Minibinder design against a Paenibacillus polymyxa NUDIX domain-containing protein

The starting design is a helical minibinder of 78 residues, modeled against a NUDIX domain-containing protein from Paenibacillus polymyxa.

Target sequence: MSFFTEEEMYLEPNAALIFAYYDAQLIFTHHRRRGWELPGGKREFGESILQTAIRELYEETGGEAERIEPIAQYVGYENDKVNFVKTVFIAMVAKIGKPINNNETDYIKLVYDPPTANEILENDEFSILLKDRVYELALNLCKDHRYSQIKKSERRGPYSAFKNK

Starting binder sequence: MSAADLFSPEQRQTIRNAALNVVAESGVYDVPLPALYDEIYEALVGLSDLDDLARKGYRVAARLVREHDRERRRERNR

Predicted complex (target, then binder):
């Protein structure tokens, strides 16, 4: 397992994982069979990985990204070959609409104080896909990133610049 | 009524994808995506062909993202 924050180390990604924040709350999605996890999925033919991240976020949570950027890559190996390359994104969500009808996911939840990696490991309600080091490493990056810290009320005061637009 | 409402869902997605490709290719992140999309919709009102929307959407997005990047650089150099 390799985890990179420097863009010059990045490989060609085939999947995305999104730490998405709405009103400074991390968005989890509930998979009917796996439990609570973060939005993400495999790149489809013809997509850039950024398009994948935007699509998976919207499909699984109804979240519409206002800002989004990559923060890391996670590379998994099997038999000394690259098995997957996952780009990890942080996103600030503008609004949460209806997710696209999806037989695999059913609920979302918004969390101000995300569980620790140990709390996830010890709780069967969380997806096996979160039970690796990626969650811990990426969450630490997100804590200091401004996309995780901006509350809805701070952006929409009655005297904001948008009033004069 | 916004310019976005003059496009079909497929036309809007084509435009958004063009914008996202520009962002990804340029590496100029921290772009307010809804505002970027809205400016491109305004610029392309009257077009309907998906290939035209993709090509012209990309060109408009490239200009807007470049202008955004210049403004951010000037602010950092103050």
């Amino acid at each position: 397992m390799s985890f990179f924050t420097e863009e010059e180390m990045y490989l060609e990604p085939n999947a995305a994982l999104i730490f998405a924040y709405y009103d400074a709350q991390l968005i989890f999605t509930h998979h009917r069979r796996r439990g609570w996890e973060l939005p993400g999925g495999k790149r489809e033919f013809g997509e850039s990985i950024l398009q994948t991240a935007i699509r998976e976020l919207y499909e699984e949570t109804g979240g519409e990204a206002e800002r989004i950027e990559p923060i890391a890559q996670y590379v998994g190996y099997e038999n000394d070959k690259v098995n997957f390359v996952k780009t990890v994104f942080i996103a600030m969500v503008a609004k949460i609409g209806k997710p696209i009808n999806n037989n695999e996911t059913d609920y979302i939840k918004l969390v101000y104080d995300p569980p620790t990696a140990n709390e996830i490991l010890e709780n069967d309600e969380f997806s096996i896909l979160l039970k690796d080091r990626v969650y811990e490493l990426a969450l630490n990056l997100c804590k200091d990133h401004r996309y995780s810290q901006i509350k809805k009320s701070e952006r929409r005061g009655p005297y904001s610049a948008f009033k004069n637009k | 009524m916004s310019a976005a409402d003059l496009f079909s869902p497929e036309q809007r997605q084509t435009i958004r994808n063009a914008a996202l490709n520009v962002v990804a290719e340029s590496g100029v992140y921290d772009v307010p995506l809804p505002a970027l999309y809205d400016e491109i919709y305004e610029a392309l009102v009257g077009l309907s062909d998906l290939d035209d929307l993709a090509r012209k959407g990309y060109r408009v997005a490239a200009r807007l993202v470049r202008e955004h990047d210049r403004e951010r650089r000037r602010e950092r150099n103050r």

The binder's first helix lies against a target helix: binder Asn17 and Asn21 hydrogen-bond to target Gln51, while binder Leu20, Val23 and Ala24 gather around target Leu50. The following loop and the start of the second helix, binder Tyr29 to Pro34, run along a target strand from Glu66 to Pro70. All structures and binding effects described here come from computation, and none has been tested in the laboratory.

Every mutation is in the binder. Each candidate is made from, and compared with, the parent, meaning the best design up to that point.

1. Asp30Asn+Leu33Tyr. Asp30, in the loop, forms salt bridges with target Arg67 and Arg146 and a hydrogen bond to Tyr147. Leu33, in the second helix, rests on target Glu66 and shares a backbone hydrogen bond with it. Predicted binding is greatly reduced, and the starting design remains the parent. The candidate has no reliable placement on the target. Losing the negative charge and adding a bulky ring are both plausible causes, which this pairing cannot separate.

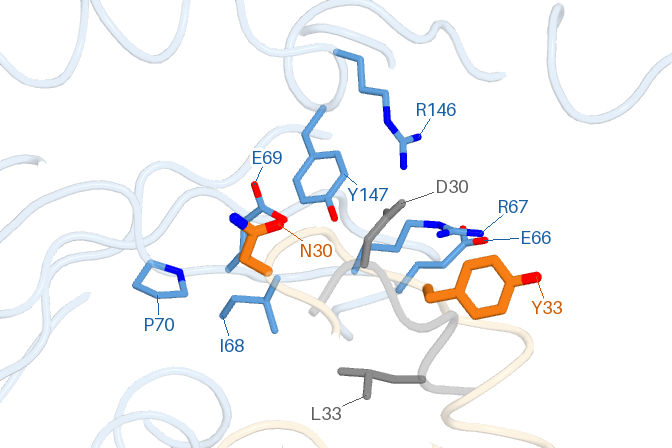
Asp30Asn+Leu33Tyr overlaid on the parent's pose near target Glu66, Arg67, Arg146 and Tyr147, with old side chains gray, new ones orange and target residues blue. Here and below, any dashes link polar atoms that lie close in one sampled model; the description keeps to bonds found in a majority of the models.

2. Val23Trp. Val23, in the first helix, sits against target Leu50. Predicted affinity falls sharply, so the parent is kept. The model cannot settle on a bound arrangement, perhaps because the large indole ring does not fit a space that suits valine.

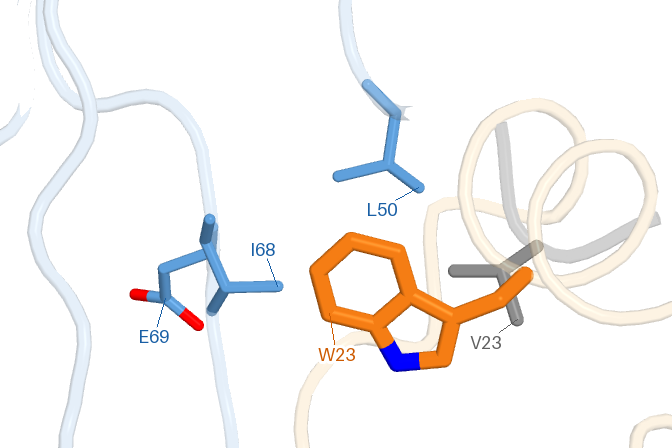
Val23Trp overlaid on the parent's pose, with target Leu50, Ile68 and Glu69.

3. Ala24Phe. Ala24, next along the first helix, touches only Leu50 on the target. Predicted binding is improved, and this candidate becomes the parent. Phe24 lies across target Ser48, Ile49 and Leu50. The ring probably covers surface that alanine's methyl group is too short to reach.

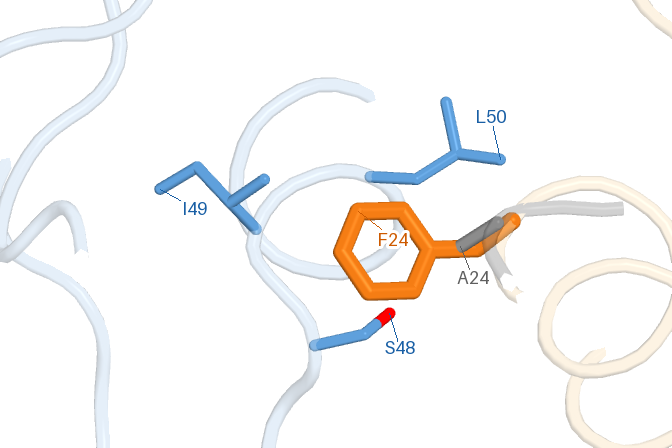
Ala24Phe beside target Ser48, Ile49 and Leu50.

4. Phe24Asn+Asp38Pro. Phe24 covers target Ser48 to Leu50, while Asp38, in the second helix, only grazes target Lys163. The result is a large fall in predicted affinity, and neither mutation is kept. No dependable pose emerges. Asparagine gives up the ring's nonpolar surface, and proline lacks the backbone NH that a helix uses for hydrogen bonding, so either could be responsible.

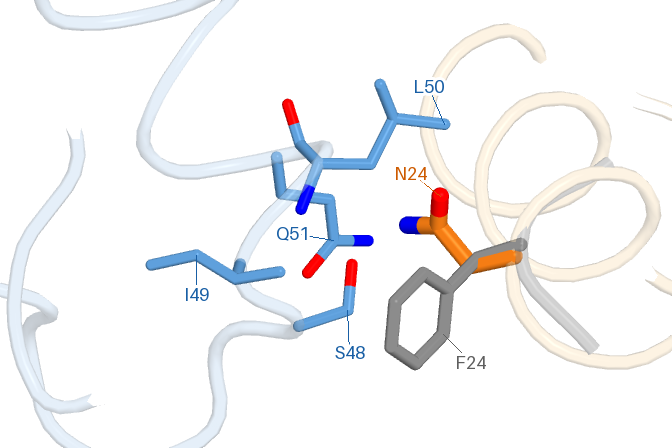
Phe24Asn overlaid on the parent's pose, with target Ser48, Ile49, Leu50 and Gln51.

5. Asn17Lys+Leu64Arg. Asn17, in the first helix, leans on target Gln51 and hydrogen-bonds to it through the backbone. Leu64, in the third helix, contacts target Phe162. Predicted binding is much reduced, and the parent stands. The candidate's position on the target is uncertain. Both mutations put a long, positive side chain in place of a neutral one, but their separate effects are unknown.

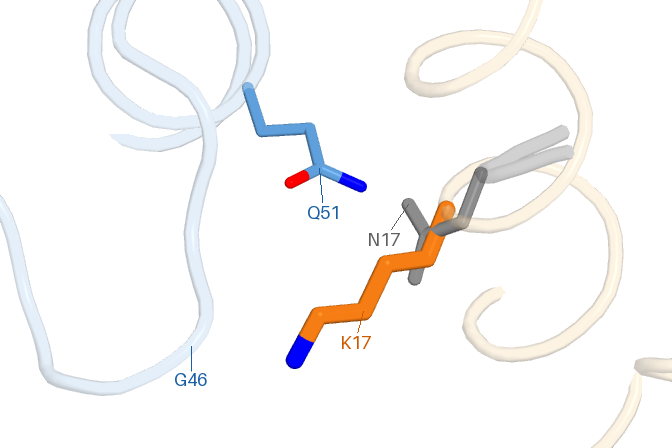
Asn17Lys near target Gln51 and Gly46.

6. Phe24Glu+Leu64Phe. In the parent, Phe24 lies over target Ser48, Ile49 and Leu50, and Leu64 meets target Phe162. Predicted affinity rises, and both mutations pass into the new parent. Glu24 hydrogen-bonds to Ser48 and to the backbone of Leu50, while still resting on Leu50. Phe64 has no consistent target contact. Binder Tyr29 now reaches Leu50, and binder Val31, Leu36 and Glu39 leave Phe162. Leu50 lies in the first turn of a target helix, where free backbone NH groups and the helix dipole favor a carboxylate. That could explain the gain, although neither mutation is tested alone.

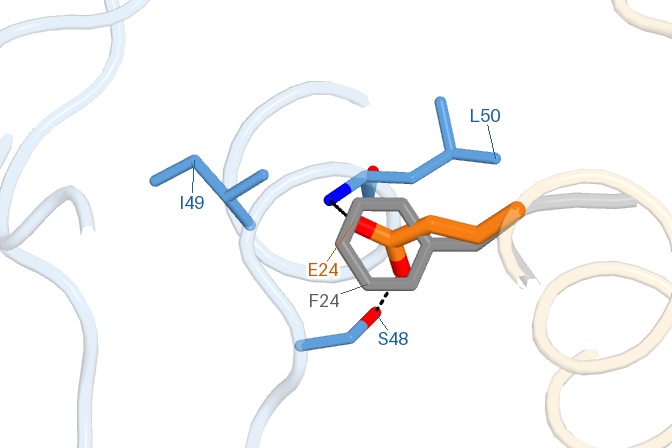
Phe24Glu beside target Ser48, Ile49 and Leu50.

7. Glu24Arg. Glu24 hydrogen-bonds to target Ser48 and the Leu50 backbone. With the charge reversed, predicted binding is strongly reduced, and Glu24 stays. Arg24 merely brushes Ser48 and Leu50, and binder Asn17 and Asn21 lose their hydrogen bonds to target Gln51. The start of this target helix seems to accept a neutral ring or an acid but to disfavor a positive group, which cannot accept hydrogen bonds from the backbone.

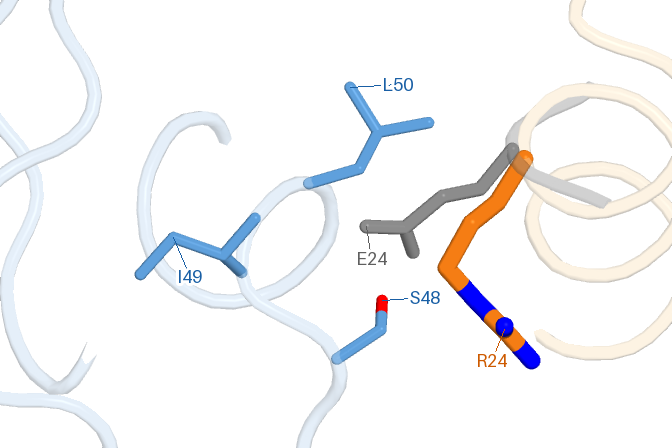
Glu24Arg with target Ser48, Ile49 and Leu50.

8. Leu33Arg. Leu33 meets target Glu66 through close packing and a backbone-to-backbone hydrogen bond. Predicted affinity falls steeply, leaving the parent as it is. The model finds no convincing way to dock the candidate. Although an acidic residue is close by, arginine may be too long and polar for the place leucine fills.

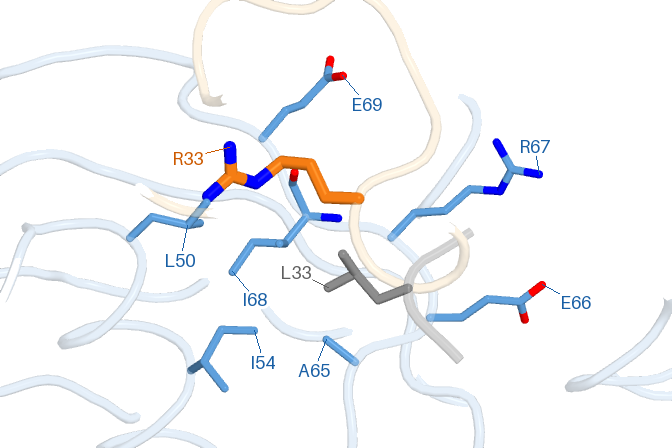
Leu33Arg overlaid on the parent's pose, with target Leu50, Ile54 and Ala65 through Glu69.

9. Glu75Ala. Glu75, in the third helix, makes no lasting contact with the target. Predicted binding is essentially unchanged, and the mutation is not carried forward. Ala75 also stays clear of the target, so this side chain appears to contribute little to the interface.

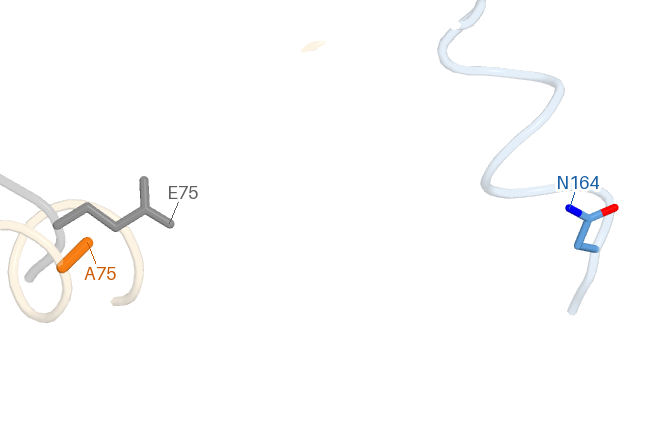
Glu75Ala with target Asn164.

10. Asn17Pro. Asn17 lies against target Gln51 and makes a backbone hydrogen bond to it. Predicted binding is reduced, so the parent keeps asparagine. Pro17 retains the hydrogen bond but no longer nestles against Gln51. The lost packing is a likely cause, and proline may also strain the first helix.

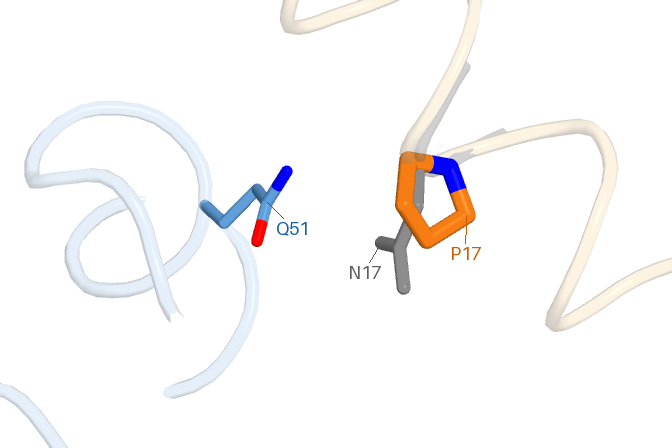
Asn17Pro beside target Gln51.

11. Pro32Ser. Pro32, in the loop just before the second helix, touches target Arg67 and Phe162. Predicted affinity rises, making this candidate the parent. Ser32 hydrogen-bonds to target Glu66. Elsewhere, binder Asp30 is no longer close to the like-charged target Glu69, and binder Tyr29 leaves Leu50. A small hydroxyl seems well suited to reaching Glu66 without crowding the strand, and the eased repulsion may also help.

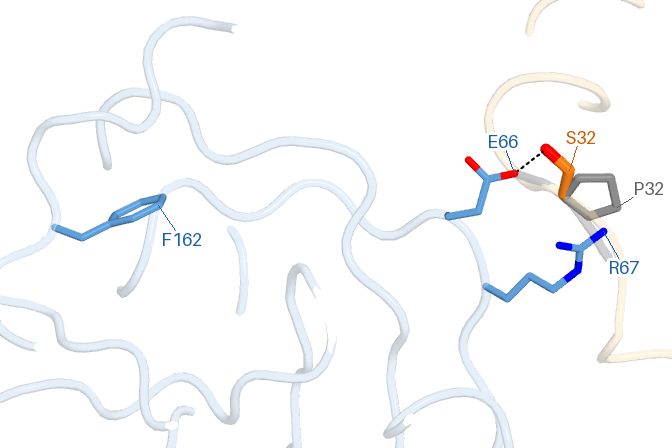
Pro32Ser with target Glu66, Arg67 and Phe162.

12. Val23Thr. Val23 makes a nonpolar contact with target Leu50. Predicted binding is reduced, and valine is retained. Thr23 still touches Leu50, but the backbone hydrogen bond from binder Asn17 to target Gln51 disappears. Threonine has nearly the shape of valine, so the likely cost is a hydroxyl against a hydrophobic surface. Together with the tryptophan result, this suggests that both size and polarity matter here.

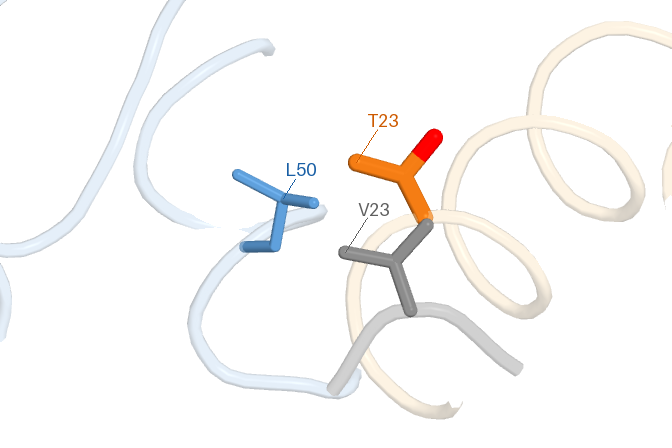
Val23Thr against target Leu50.

13. Leu33Arg, now in the parent carrying Ser32. Leu33 still rests on target Glu66 and pairs with its backbone. Predicted affinity again falls a long way, and the mutation is dropped. This time there is a pose to examine: Arg33 keeps the Glu66 contacts, touches target Ile54 and hydrogen-bonds to the backbone of target Ala65. However, binder Asn17 and Asn21 lose their hydrogen bonds to Gln51. Making room for the longer side chain may shift the first helix, at a cost the added contacts do not repay.

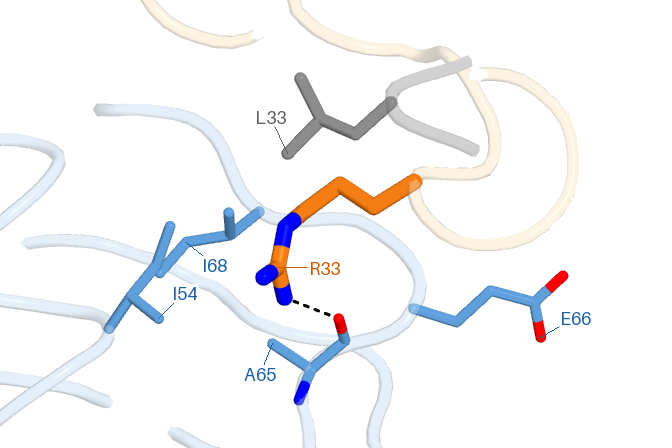
Leu33Arg among target Ile54, Ala65, Glu66 and Ile68.

14. Ser32Leu. Ser32 hydrogen-bonds to target Glu66. Predicted binding is greatly reduced, and the parent carries on with serine. Leu32 lies against Glu66 and Arg67 but has no side-chain group that can replace the hydrogen bond. A bulky nonpolar residue is probably a poor match for these charged neighbors.

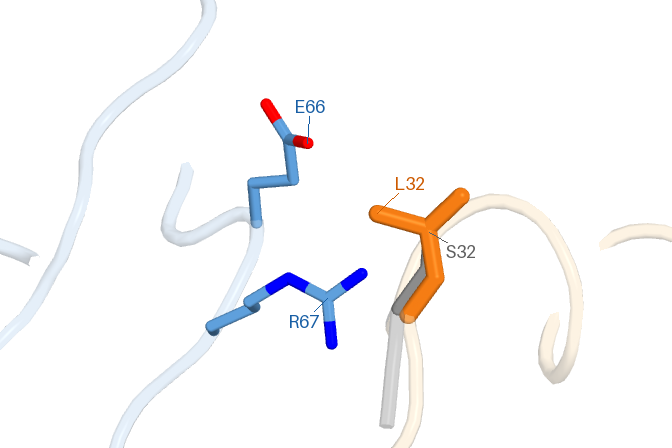
Ser32Leu beside target Glu66 and Arg67.

15. Asn17Gln. Asn17 contacts target Gln51 through packing and a backbone hydrogen bond, and the mutation lengthens it by one methylene. Predicted affinity falls, so Asn17 remains. Gln17 makes the same kinds of contact with Gln51, which leaves the loss without a clear structural explanation.

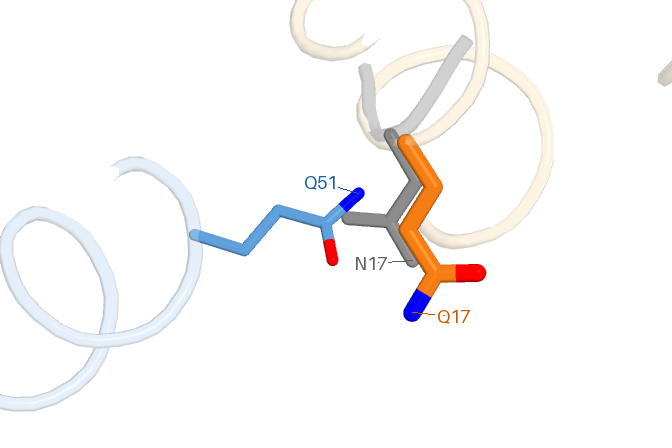
Asn17Gln beside target Gln51.

16. Leu33Tyr, this time on its own. Leu33 sits on target Glu66, backbone bonded to backbone. Predicted binding is much reduced, and the parent is unaltered. Tyr33 keeps that bond, but its ring lies against target Ile54, Arg67 and Ile68, with a hydrogen bond to the Ile68 backbone. Binder Tyr29 regains Leu50, and binder Asp30 comes close to the negative Glu69 again. As with arginine, a larger side chain seems to add local contacts while disturbing the fit around it.

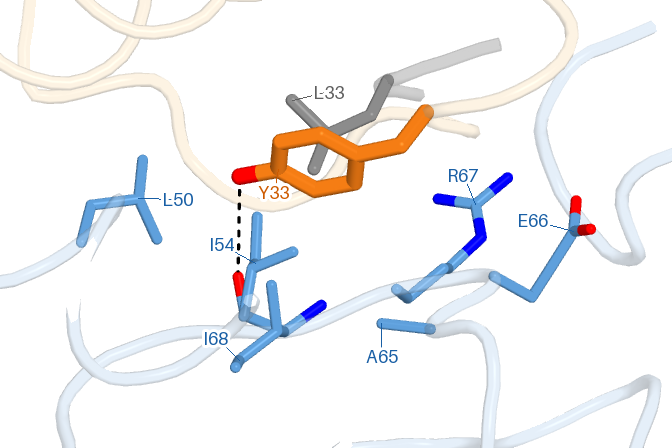
Leu33Tyr with target Leu50, Ile54 and Ala65 through Ile68.

17. Ser32Gln. The parent's Ser32 reaches target Glu66 with a hydrogen bond. Predicted affinity falls, and serine is kept. Gln32 also bonds to Glu66 and additionally presses on Arg67, while binder Asp30 loses its salt bridges to target Arg67 and Arg146. The longer side chain may interfere with that charge pairing. Proline, leucine and glutamine all lean on Arg67 and all fare less well than serine, which suggests that this position should be small as well as polar.

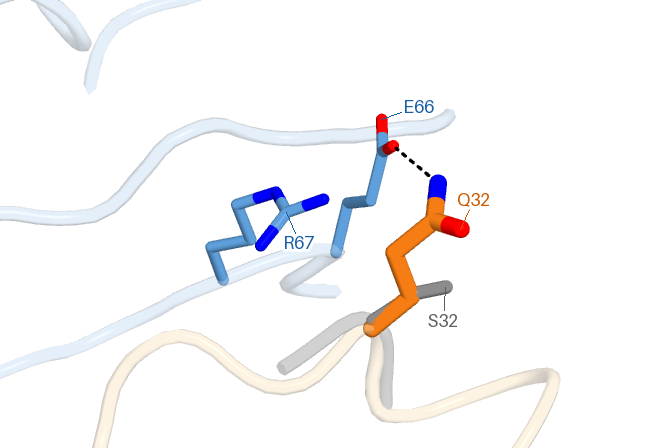
Ser32Gln beside target Glu66 and Arg67.

18. Tyr29His. Tyr29, in the loop, lies over target Glu69 and Pro70. Predicted binding is strongly reduced, and the parent stands. His29 touches the same residues, yet neighboring Asp30 loses its salt bridges to target Arg67 and Arg146. The larger tyrosine ring may hold the loop in the position that Asp30 needs.

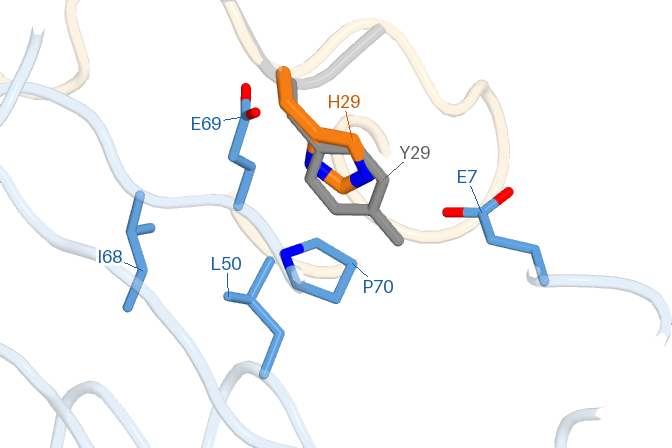
Tyr29His with target Glu69 and Pro70 and nearby Glu7, Leu50 and Ile68.

The best design overall is candidate 11, which differs from the start by Ala24Glu+Pro32Ser+Leu64Phe. Its predicted binding is greatly improved over the starting design, and its interface is modeled with confidence.

Final binder sequence: MSAADLFSPEQRQTIRNAALNVVEESGVYDVSLPALYDEIYEALVGLSDLDDLARKGYRVAARFVREHDRERRRERNR

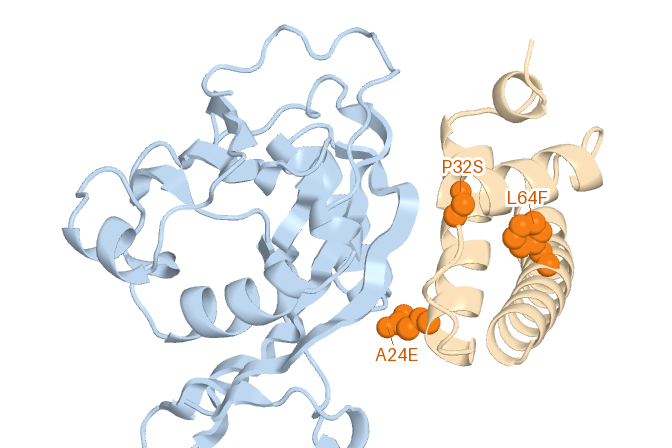
The final complex, with the target pale blue, the binder pale orange and the side chains that differ from the start as orange spheres.

Along the target helix, the predictions favor nonpolar cover for Leu50, supplied by binder Leu20 and a compact Val23, where both tryptophan and threonine do worse. Target Gln51 is held by binder Asn17 and Asn21, and no replacement tried at position 17 helps. Position 24, facing target Ser48 and the start of the helix, takes a phenyl ring or a glutamate, but a positive charge there is disfavored. Glutamate appears in the best design, though its gain is not separated from that of Phe64, which has no steady hold on the target.

Along the target strand, the predictions favor tyrosine at binder position 29 over Glu69 and Pro70, and an Asp30 that stays paired with Arg67 and Arg146. Target Glu66 is best met by a small hydrogen-bond donor at position 32 and by leucine at 33, with Pro34 alongside. The changes to avoid are added bulk at positions 23, 32 and 33, and any new contact that comes at the expense of the Gln51 hydrogen bonds or the Asp30 salt bridges.